Designing a minibinder against the chemotaxis protein CheW from Geminicoccus

Target sequence: MIHVVLFRVSSMDLALPLADVVEILPCPILQPLPGMAPAVGGVFRLEGSACLALRTDRLLGLPERPPGLYSPLLRLRRAEEPCALIVDEVLDVAAAPVSPPFLAHRSLEGVVTGQVEWAGRGWHLLDAGRLVHLGEGAAPALWVAGRSAEAGEGARA

Starting binder sequence: MELSFSELLSALIDFIGKDDGDFSDITMNYYYRLFEYLKSNGYDDELREVEETFYRYRSSGTEEDKFALLILLHKLARRIAPEDGIRLYWRDAD

Here is the predicted structure of the unmutated complex.
């Protein structure tokens, strides 16, 4: 039994542990940064720090939809770079038991860890850390180098 | 001071979760303005839902009830003012 945030991306019913979410933000004005990994939708400033806004549709390989006027951001609890997931809609927070995923094989490299039943529907439970790493490629420090990784690795500032 | 509905929600979403700001006099004034807006415009079901969720959070103080209120405010903005948007502005060295 865990608390989860229930949300949607491209009509996919998704969930994250509440413990992995720091806050839910309205969509900010995003600054585009050429050369960033494809999953990076932009950057915004949050309380004195730069925060990456990640395209969750791209991270999950779902149909792409540009962020709308009311696309919320799920700010993730992380020790490293601040980042947030751009999602289409946030529906609720709930306490529910976690069931094994329907398709537990190698889809998305373990990003989908289970499912939660809510409102008569199954919601795919995601691992936030693995989801972010999927977008970064090999390592978190490579966000800038995701497209042309050679000399930029480790020298990223 | 006349705030649009979207500006009112943006301010509340920003205030909630900041230290002791959730129920400060300033924040409470914004809740009151939201309740009056919903009442004056005939959003009776929405007003009931917001008041119930607000009082639940005020009573419990839990993370779950805080997030339920945040989620409700996001849903209200989309439902009532679908063309306006909510914005989190850059906070740099203003």
């Amino acid at each position: 039994m865990i608390h989860v945030v229930l949300f949607r991306v491209s009509s996919m019913d998704l969930a994250l542990p509440l413990a992995d979410v720091v806050e839910i933000l309205p969509c900010p004005i995003l600054q585009p940064l050429p050369g960033m990994a494809p999953a990076v939708g932009g950057v915004f400033r949050l309380e004195g720090s730069a925060c990456l806004a990640l395209r969750t549709d791209r991270l999950l390989g779902l149909p792409e939809r540009p962020p709308g006027l009311y696309s919320p951001l799920l700010r993730l609890r992380r020790a490293e770079e601040p980042c947030a997931l751009i999602v289409d809609e946030v529906l609720d927070v709930a306490a529910a038991p976690v069931s094994p995923p329907f398709l537990a094989h190698r889809s998305l490299e373990g990003v989908v860890t289970g499912q939660v039943e809510w409102a008569g529907r199954g919601w795919h439970l995601l691992d936030a850390g693995r989801l972010v790493h999927l977008g970064e490629g090999a390592a978190p420090a490579l966000w800038v180098a995701g497209r042309s990784a050679e000399a930029g690795e480790g020298a990223r500032a | 001071m006349e705030l649009s509905f979207s500006e009112l929600l943006s301010a509340l979403i920003d205030f909630i979760g900041k230290d002791d700001g959730d129920f400060s006099d300033i924040t409470m004034n914004y809740y009151y303005r939201l309740f009056e807006y919903l009442k004056s415009n005939g959003y009776d079901d929405e007003l009931r839902e917001v008041e119930e969720t607000f009082y639940r959070y005020r009573s419990s103080g839990t993370e779950e009830d805080k997030f339920a209120l945040l989620i409700l405010l996001h849903k209200l903005a989309r439902r009532i003012a679908p063309e306006d948007g909510i914005r989190l502005y850059w906070r740099d060295a203003d």

Every structure and effect described here comes from computer prediction, not from measurement.

Problem: What happens when the first trial makes F67S/I71L, both in the binder's fourth helix?

Solution: Predicted binding is much weaker, and the starting binder remains the working design. F67 originally rests on target L18 and V21 through I24, while I71 meets target I24, V90, L91 and D92. The variant cannot be placed reliably. A small polar serine probably suits this largely hydrophobic patch poorly, and leucine's different branching may also matter.

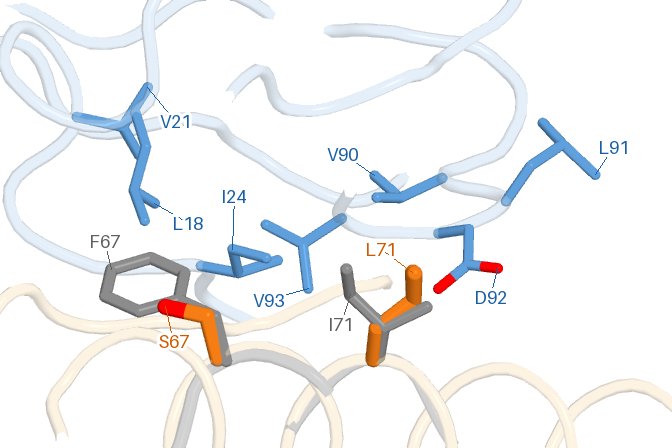
F67S/I71L overlaid on the earlier pose near target L18, I24 and V90, with old side chains gray, new ones orange and target residues blue. The close-ups each come from a single predicted structure, whose polar contacts are dashed; some don't hold up in repeat predictions, and the text doesn't count them.

Problem: How does F67L/Y89L, in the fourth and fifth helices, compare?

Solution: It comes out ahead in the prediction and becomes the working design. L67 keeps the contacts with target L18, V21, E23 and I24 but gives up V22 and V93. Binder L70 now reaches target E23, and binder H74 hydrogen-bonds to the target I24 backbone. A smaller hydrophobic residue may let the helix settle better. Position 89 has no lasting target contact either way, though it could contribute indirectly.

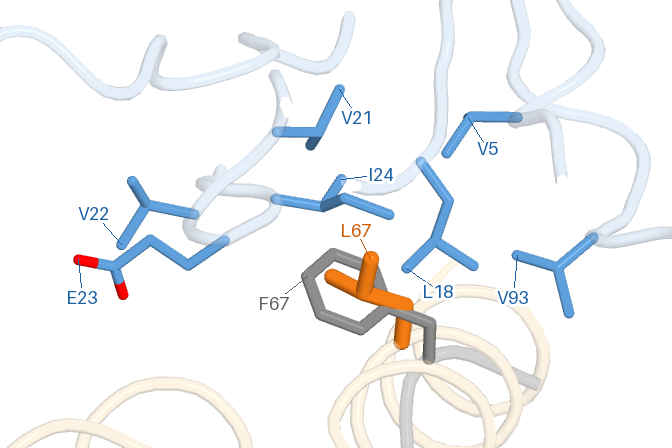
F67L beside target L18, V21, E23 and I24.

Problem: What is the effect of K75F/E83N, in the fourth helix and the following loop?

Solution: The predicted effect is strongly negative, so neither substitution is kept. K75 hydrogen-bonds to the backbone of target L91, which a phenylalanine side chain cannot do, whereas E83 only grazes target L69. Losing that bond is the likelier cause, but the variant has no dependable binding arrangement to inspect.

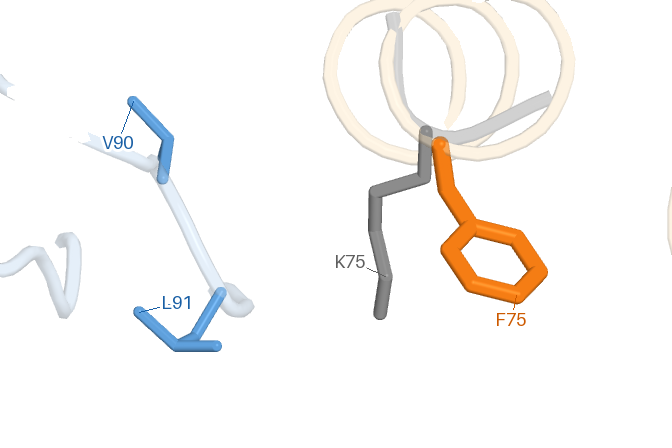
K75F overlaid on the earlier pose near target V90 and L91.

Problem: What do two serines in the fourth helix, E63S/I71S, do?

Solution: They are expected to reduce affinity greatly and are dropped. I71 packs against target I24, V90 and D92, while S71 merely brushes I24, V90 and V93. Position 63 makes only glancing contact before and after. The loss of hydrophobic bulk at 71 is the more plausible explanation.

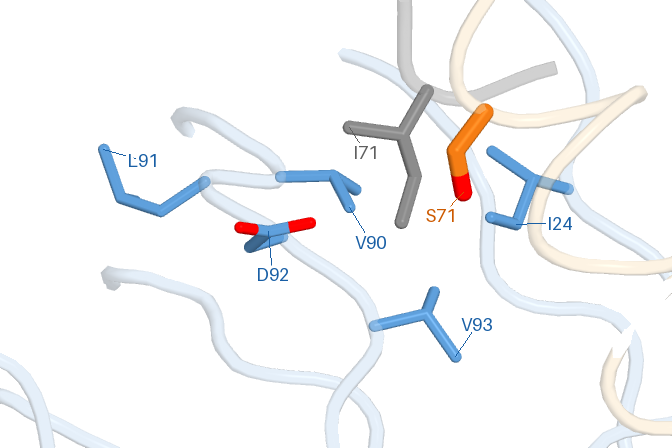
I71S facing target I24 and V90 through V93.

Problem: How does the binder fare with R78I in the fourth helix and G85Y in the loop?

Solution: It falls far behind in the prediction, and the working design stands. R78 lies against target Y70 and hydrogen-bonds to the target D88 backbone, and the backbone of G85 bonds to target Y70. No reliable placement emerges for the variant. Isoleucine lacks arginine's reach and polar tip, and tyrosine may not allow the turn that glycine does.

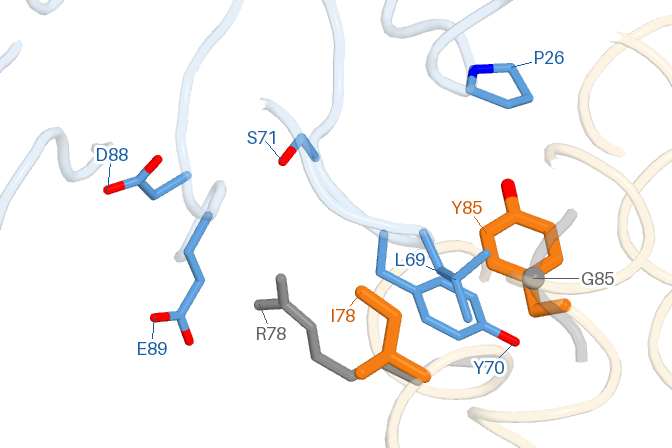
R78I/G85Y overlaid on the earlier pose near target Y70, D88 and E89.

Problem: What follows from L88Y in the loop and R91L in the fifth helix?

Solution: Predicted binding is about the same, and the pair is not adopted. Y88 keeps leucine's contacts with target L25 and P26 and adds P28 and L46. L91 meets target P28 and F44, where arginine only skimmed R45. Binder K18 forms a salt bridge with target E23, but binder D14 also approaches that acid, and the repulsion may offset some gains.

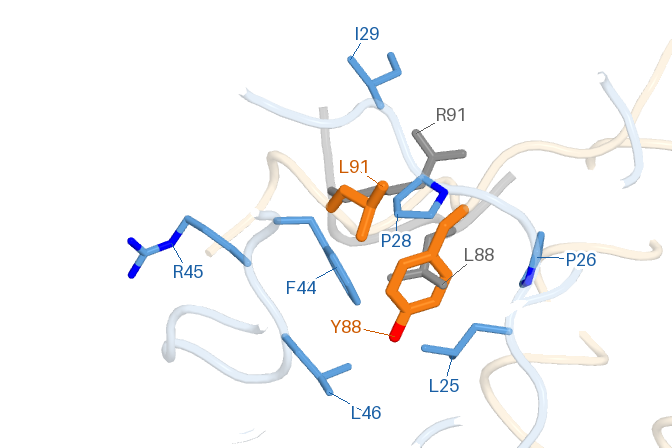
L88Y/R91L among target L25, P26, P28, F44 and L46.

Problem: What does A68V/D84Y, in the fourth helix and the loop, change?

Solution: Predicted binding is far weaker, so both are discarded. V68 packs against target V93, which alanine hardly reaches, and Y84 stays peripheral, near target L69 and Y70. These contacts do not explain the loss. Valine's poor fit to helices or a disturbed loop could be responsible.

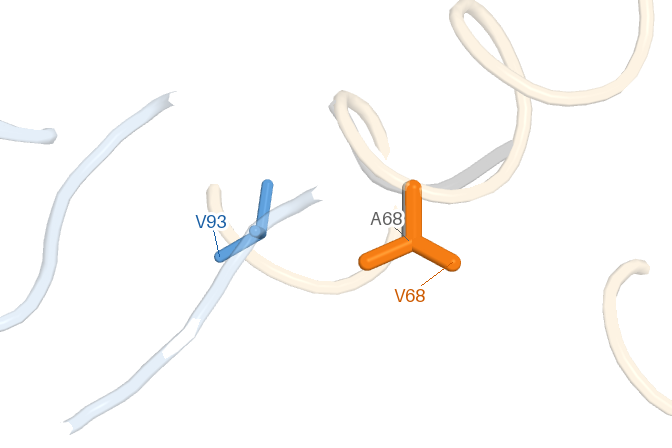
A68V next to target V93.

Problem: How does the fourth helix respond to E63K/I71F?

Solution: The predicted effect is heavily negative, and the working design is unchanged. E63 sits loosely near target L18, V22 and R77, and I71 rests on target I24, V90 and D92. The variant's placement is uncertain. Lysine could repel target R77, but every replacement tried at 71, whether smaller, larger or differently branched, accompanies a large loss. This suggests that isoleucine's shape matters, although it is never changed alone.

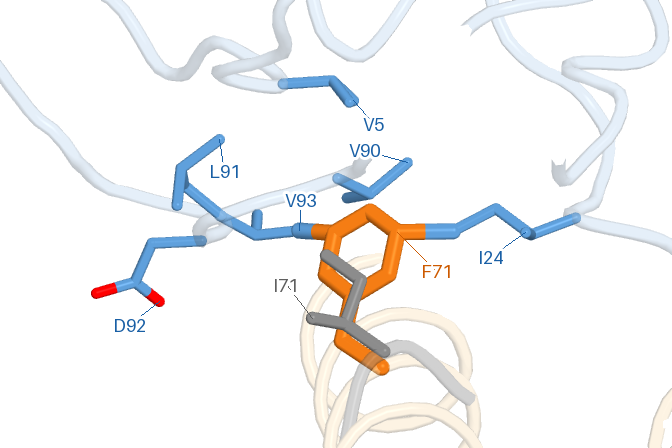
I71F near target V5, I24, V90 and V93.

Problem: What comes of I86P in the loop with R91A in the fifth helix?

Solution: The pair is expected to reduce affinity and is set aside. P86 touches target P26 and Y70 just as isoleucine does, and A91 loses only a faint contact with target R45. The contacts offer little explanation, though proline may constrain the loop unfavorably.

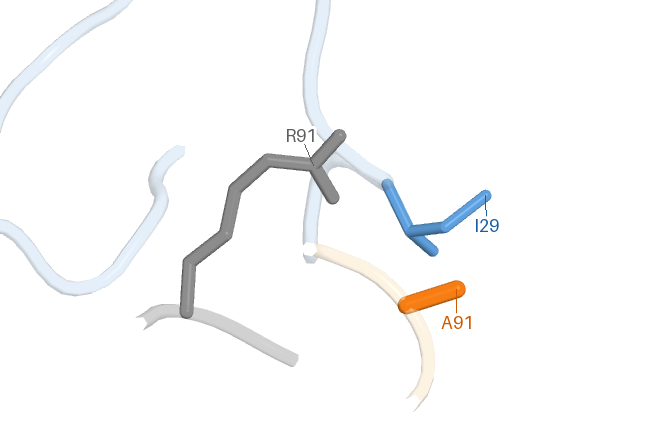
R91A near target I29, with the old binder overlaid on the new pose.

Problem: What about the neighboring loop substitutions I86P/R87K?

Solution: This variant also comes out behind in the prediction and is not kept. P86 again meets target P26 and Y70, and position 87 stays on the fringe of target P26. Binder L70 loses target I24, while binder R78 gains target E89. Since R87K is conservative and I86P is common to both losses, proline is the main suspect.

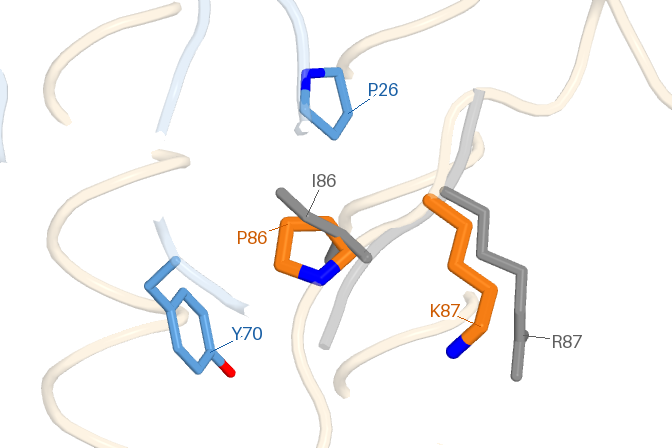
I86P/R87K beside target P26 and Y70.

Problem: How does the same loop take P82W/I86T?

Solution: Predicted binding is weaker, leaving the working design in place. W82 presses on target Y70, which proline scarcely touches. T86 bonds to target Y70 through its backbone but loses isoleucine's packing on that residue and target P26. The backbone bonds from binder A77 and G85 to target Y70 also vanish, suggesting a rearranged loop that the new contacts do not make up for.

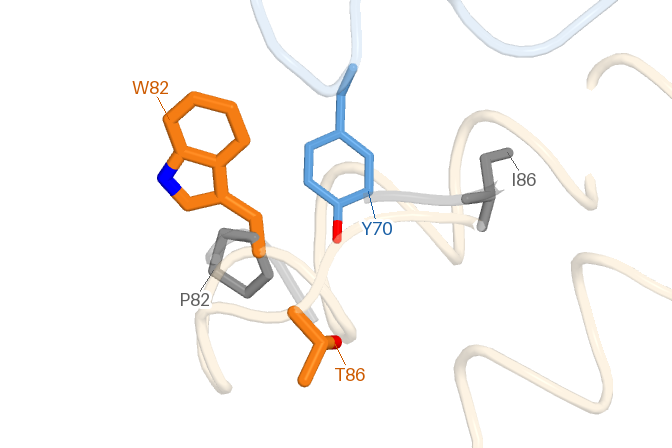
P82W/I86T around target Y70, with the old binder overlaid on the new pose.

Problem: What does E63N/A68K do in the fourth helix?

Solution: It is expected to enhance affinity and is carried into the working design. N63 turns a glancing contact into a hydrogen bond with the target V21 backbone. K68 packs against target V93, probably using its long hydrocarbon stem. Binder H74 gains target P72, while binder E64 loses its hydrogen bond to target H3. Valine at 68 also reaches target V93, so that contact alone is no guarantee, and neither substitution can take sole credit.

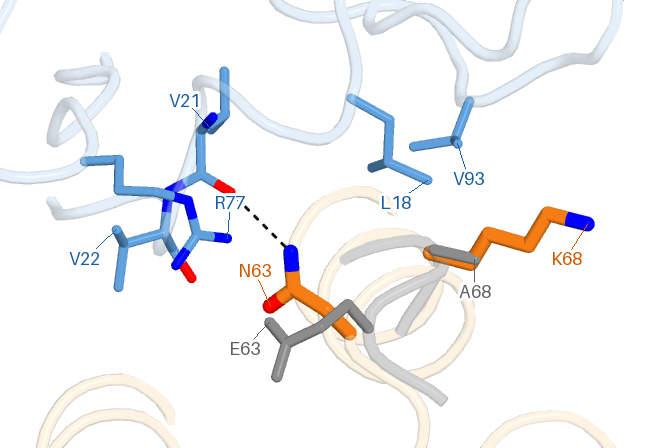
E63N/A68K near target V21, V22, R77 and V93.

Problem: What results from T27A in the second helix with L70Q in the fourth?

Solution: The predicted effect is negative, and neither is retained. Q70 hydrogen-bonds to the backbone of target I24 and still packs on that residue, but loses leucine's contact with target E23. Binder H74 also leaves target P26. Position 27 makes no persistent target contact, so any effect there is presumably indirect.

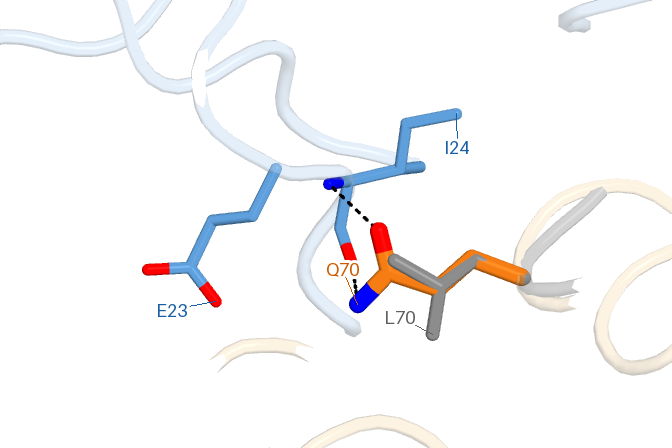
L70Q beside target E23 and I24.

Problem: What happens when L70Q is paired with Y30F in the second helix?

Solution: The variant is roughly level in the prediction, so the working design stays. Position 30 is off the interface, and Q70 again trades target E23 for the bond to target I24. Binder H74 loses target P26 but bonds to the target L25 backbone, and binder L88 forms a backbone bond with target C27. These exchanges appear to balance.

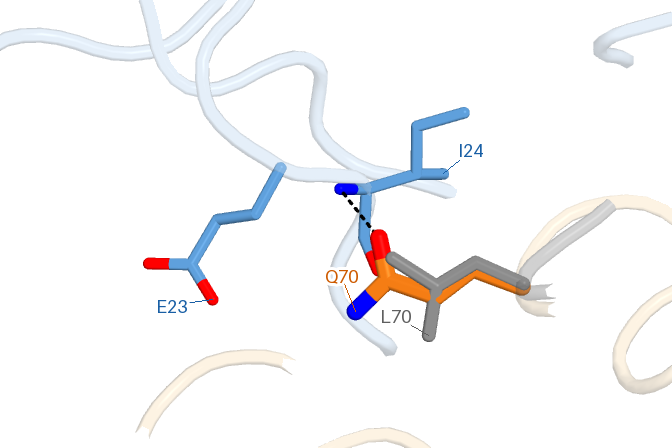
L70Q with target E23 and I24.

Problem: And when L70Q comes with the loop substitution D22E?

Solution: Predicted binding is essentially unchanged, and the pair is not taken forward. Binder position 22 has no steady contact. Q70 keeps both target E23 and I24 while adding its hydrogen bond, and binder H74 and L88 shift as in the previous trial. Glutamine therefore seems tolerated without being an advantage, which hints that T27A contributed to the earlier loss.

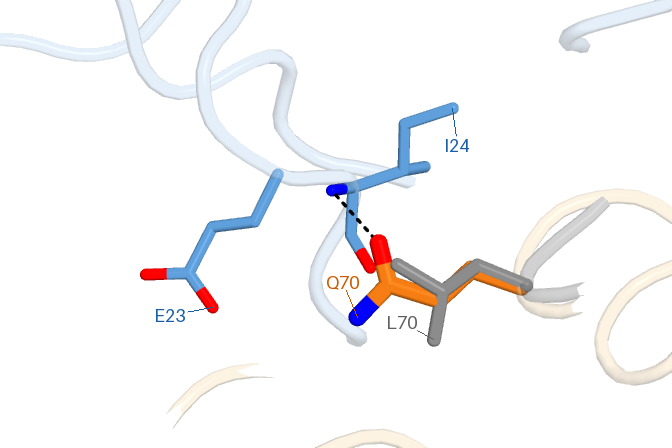
L70Q alongside target E23 and I24.

The best design overall carries E63N/F67L/A68K/Y89L. Its predicted binding is much stronger than that of the starting binder, and its interface is modelled with confidence.

Final binder sequence: MELSFSELLSALIDFIGKDDGDFSDITMNYYYRLFEYLKSNGYDDELREVEETFYRYRSSGTNEDKLKLLILLHKLARRIAPEDGIRLLWRDAD

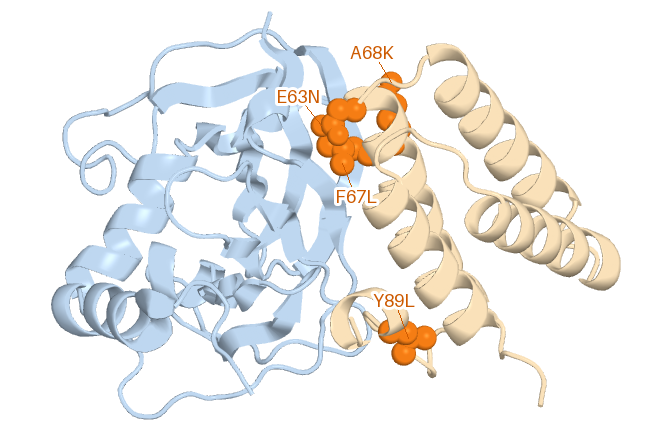
The final complex, with the target pale blue, the binder pale orange and the substituted side chains as orange spheres.

The predictions favor a binder that lays its fourth helix across the target strands bearing V21 to I24 and V90 to V93. They favor hydrophobic side chains of moderate size at the center, with binder L67 on target L18, V21 and I24, and binder I71 on target I24, V90 and L91. Around these, polar side chains reach the target's backbone: binder N63 bonds to V21, K66 to V22, K75 to L91 and R78 to D88. Binder K68 covers target V93, and position 70 appears to accept leucine or glutamine.

A second anchor surrounds target Y70, held by backbone bonds from binder A77, A81 and G85, with binder I86 packing between it and target P26. Although the substitutions all come in pairs, the predictions argue against serine at 67, replacing I71 or I86, exchanging K75 or R78 for hydrophobic residues, and putting bulky aromatics at 82, 84 or 85. Extra contacts at the edge do not by themselves improve predicted binding.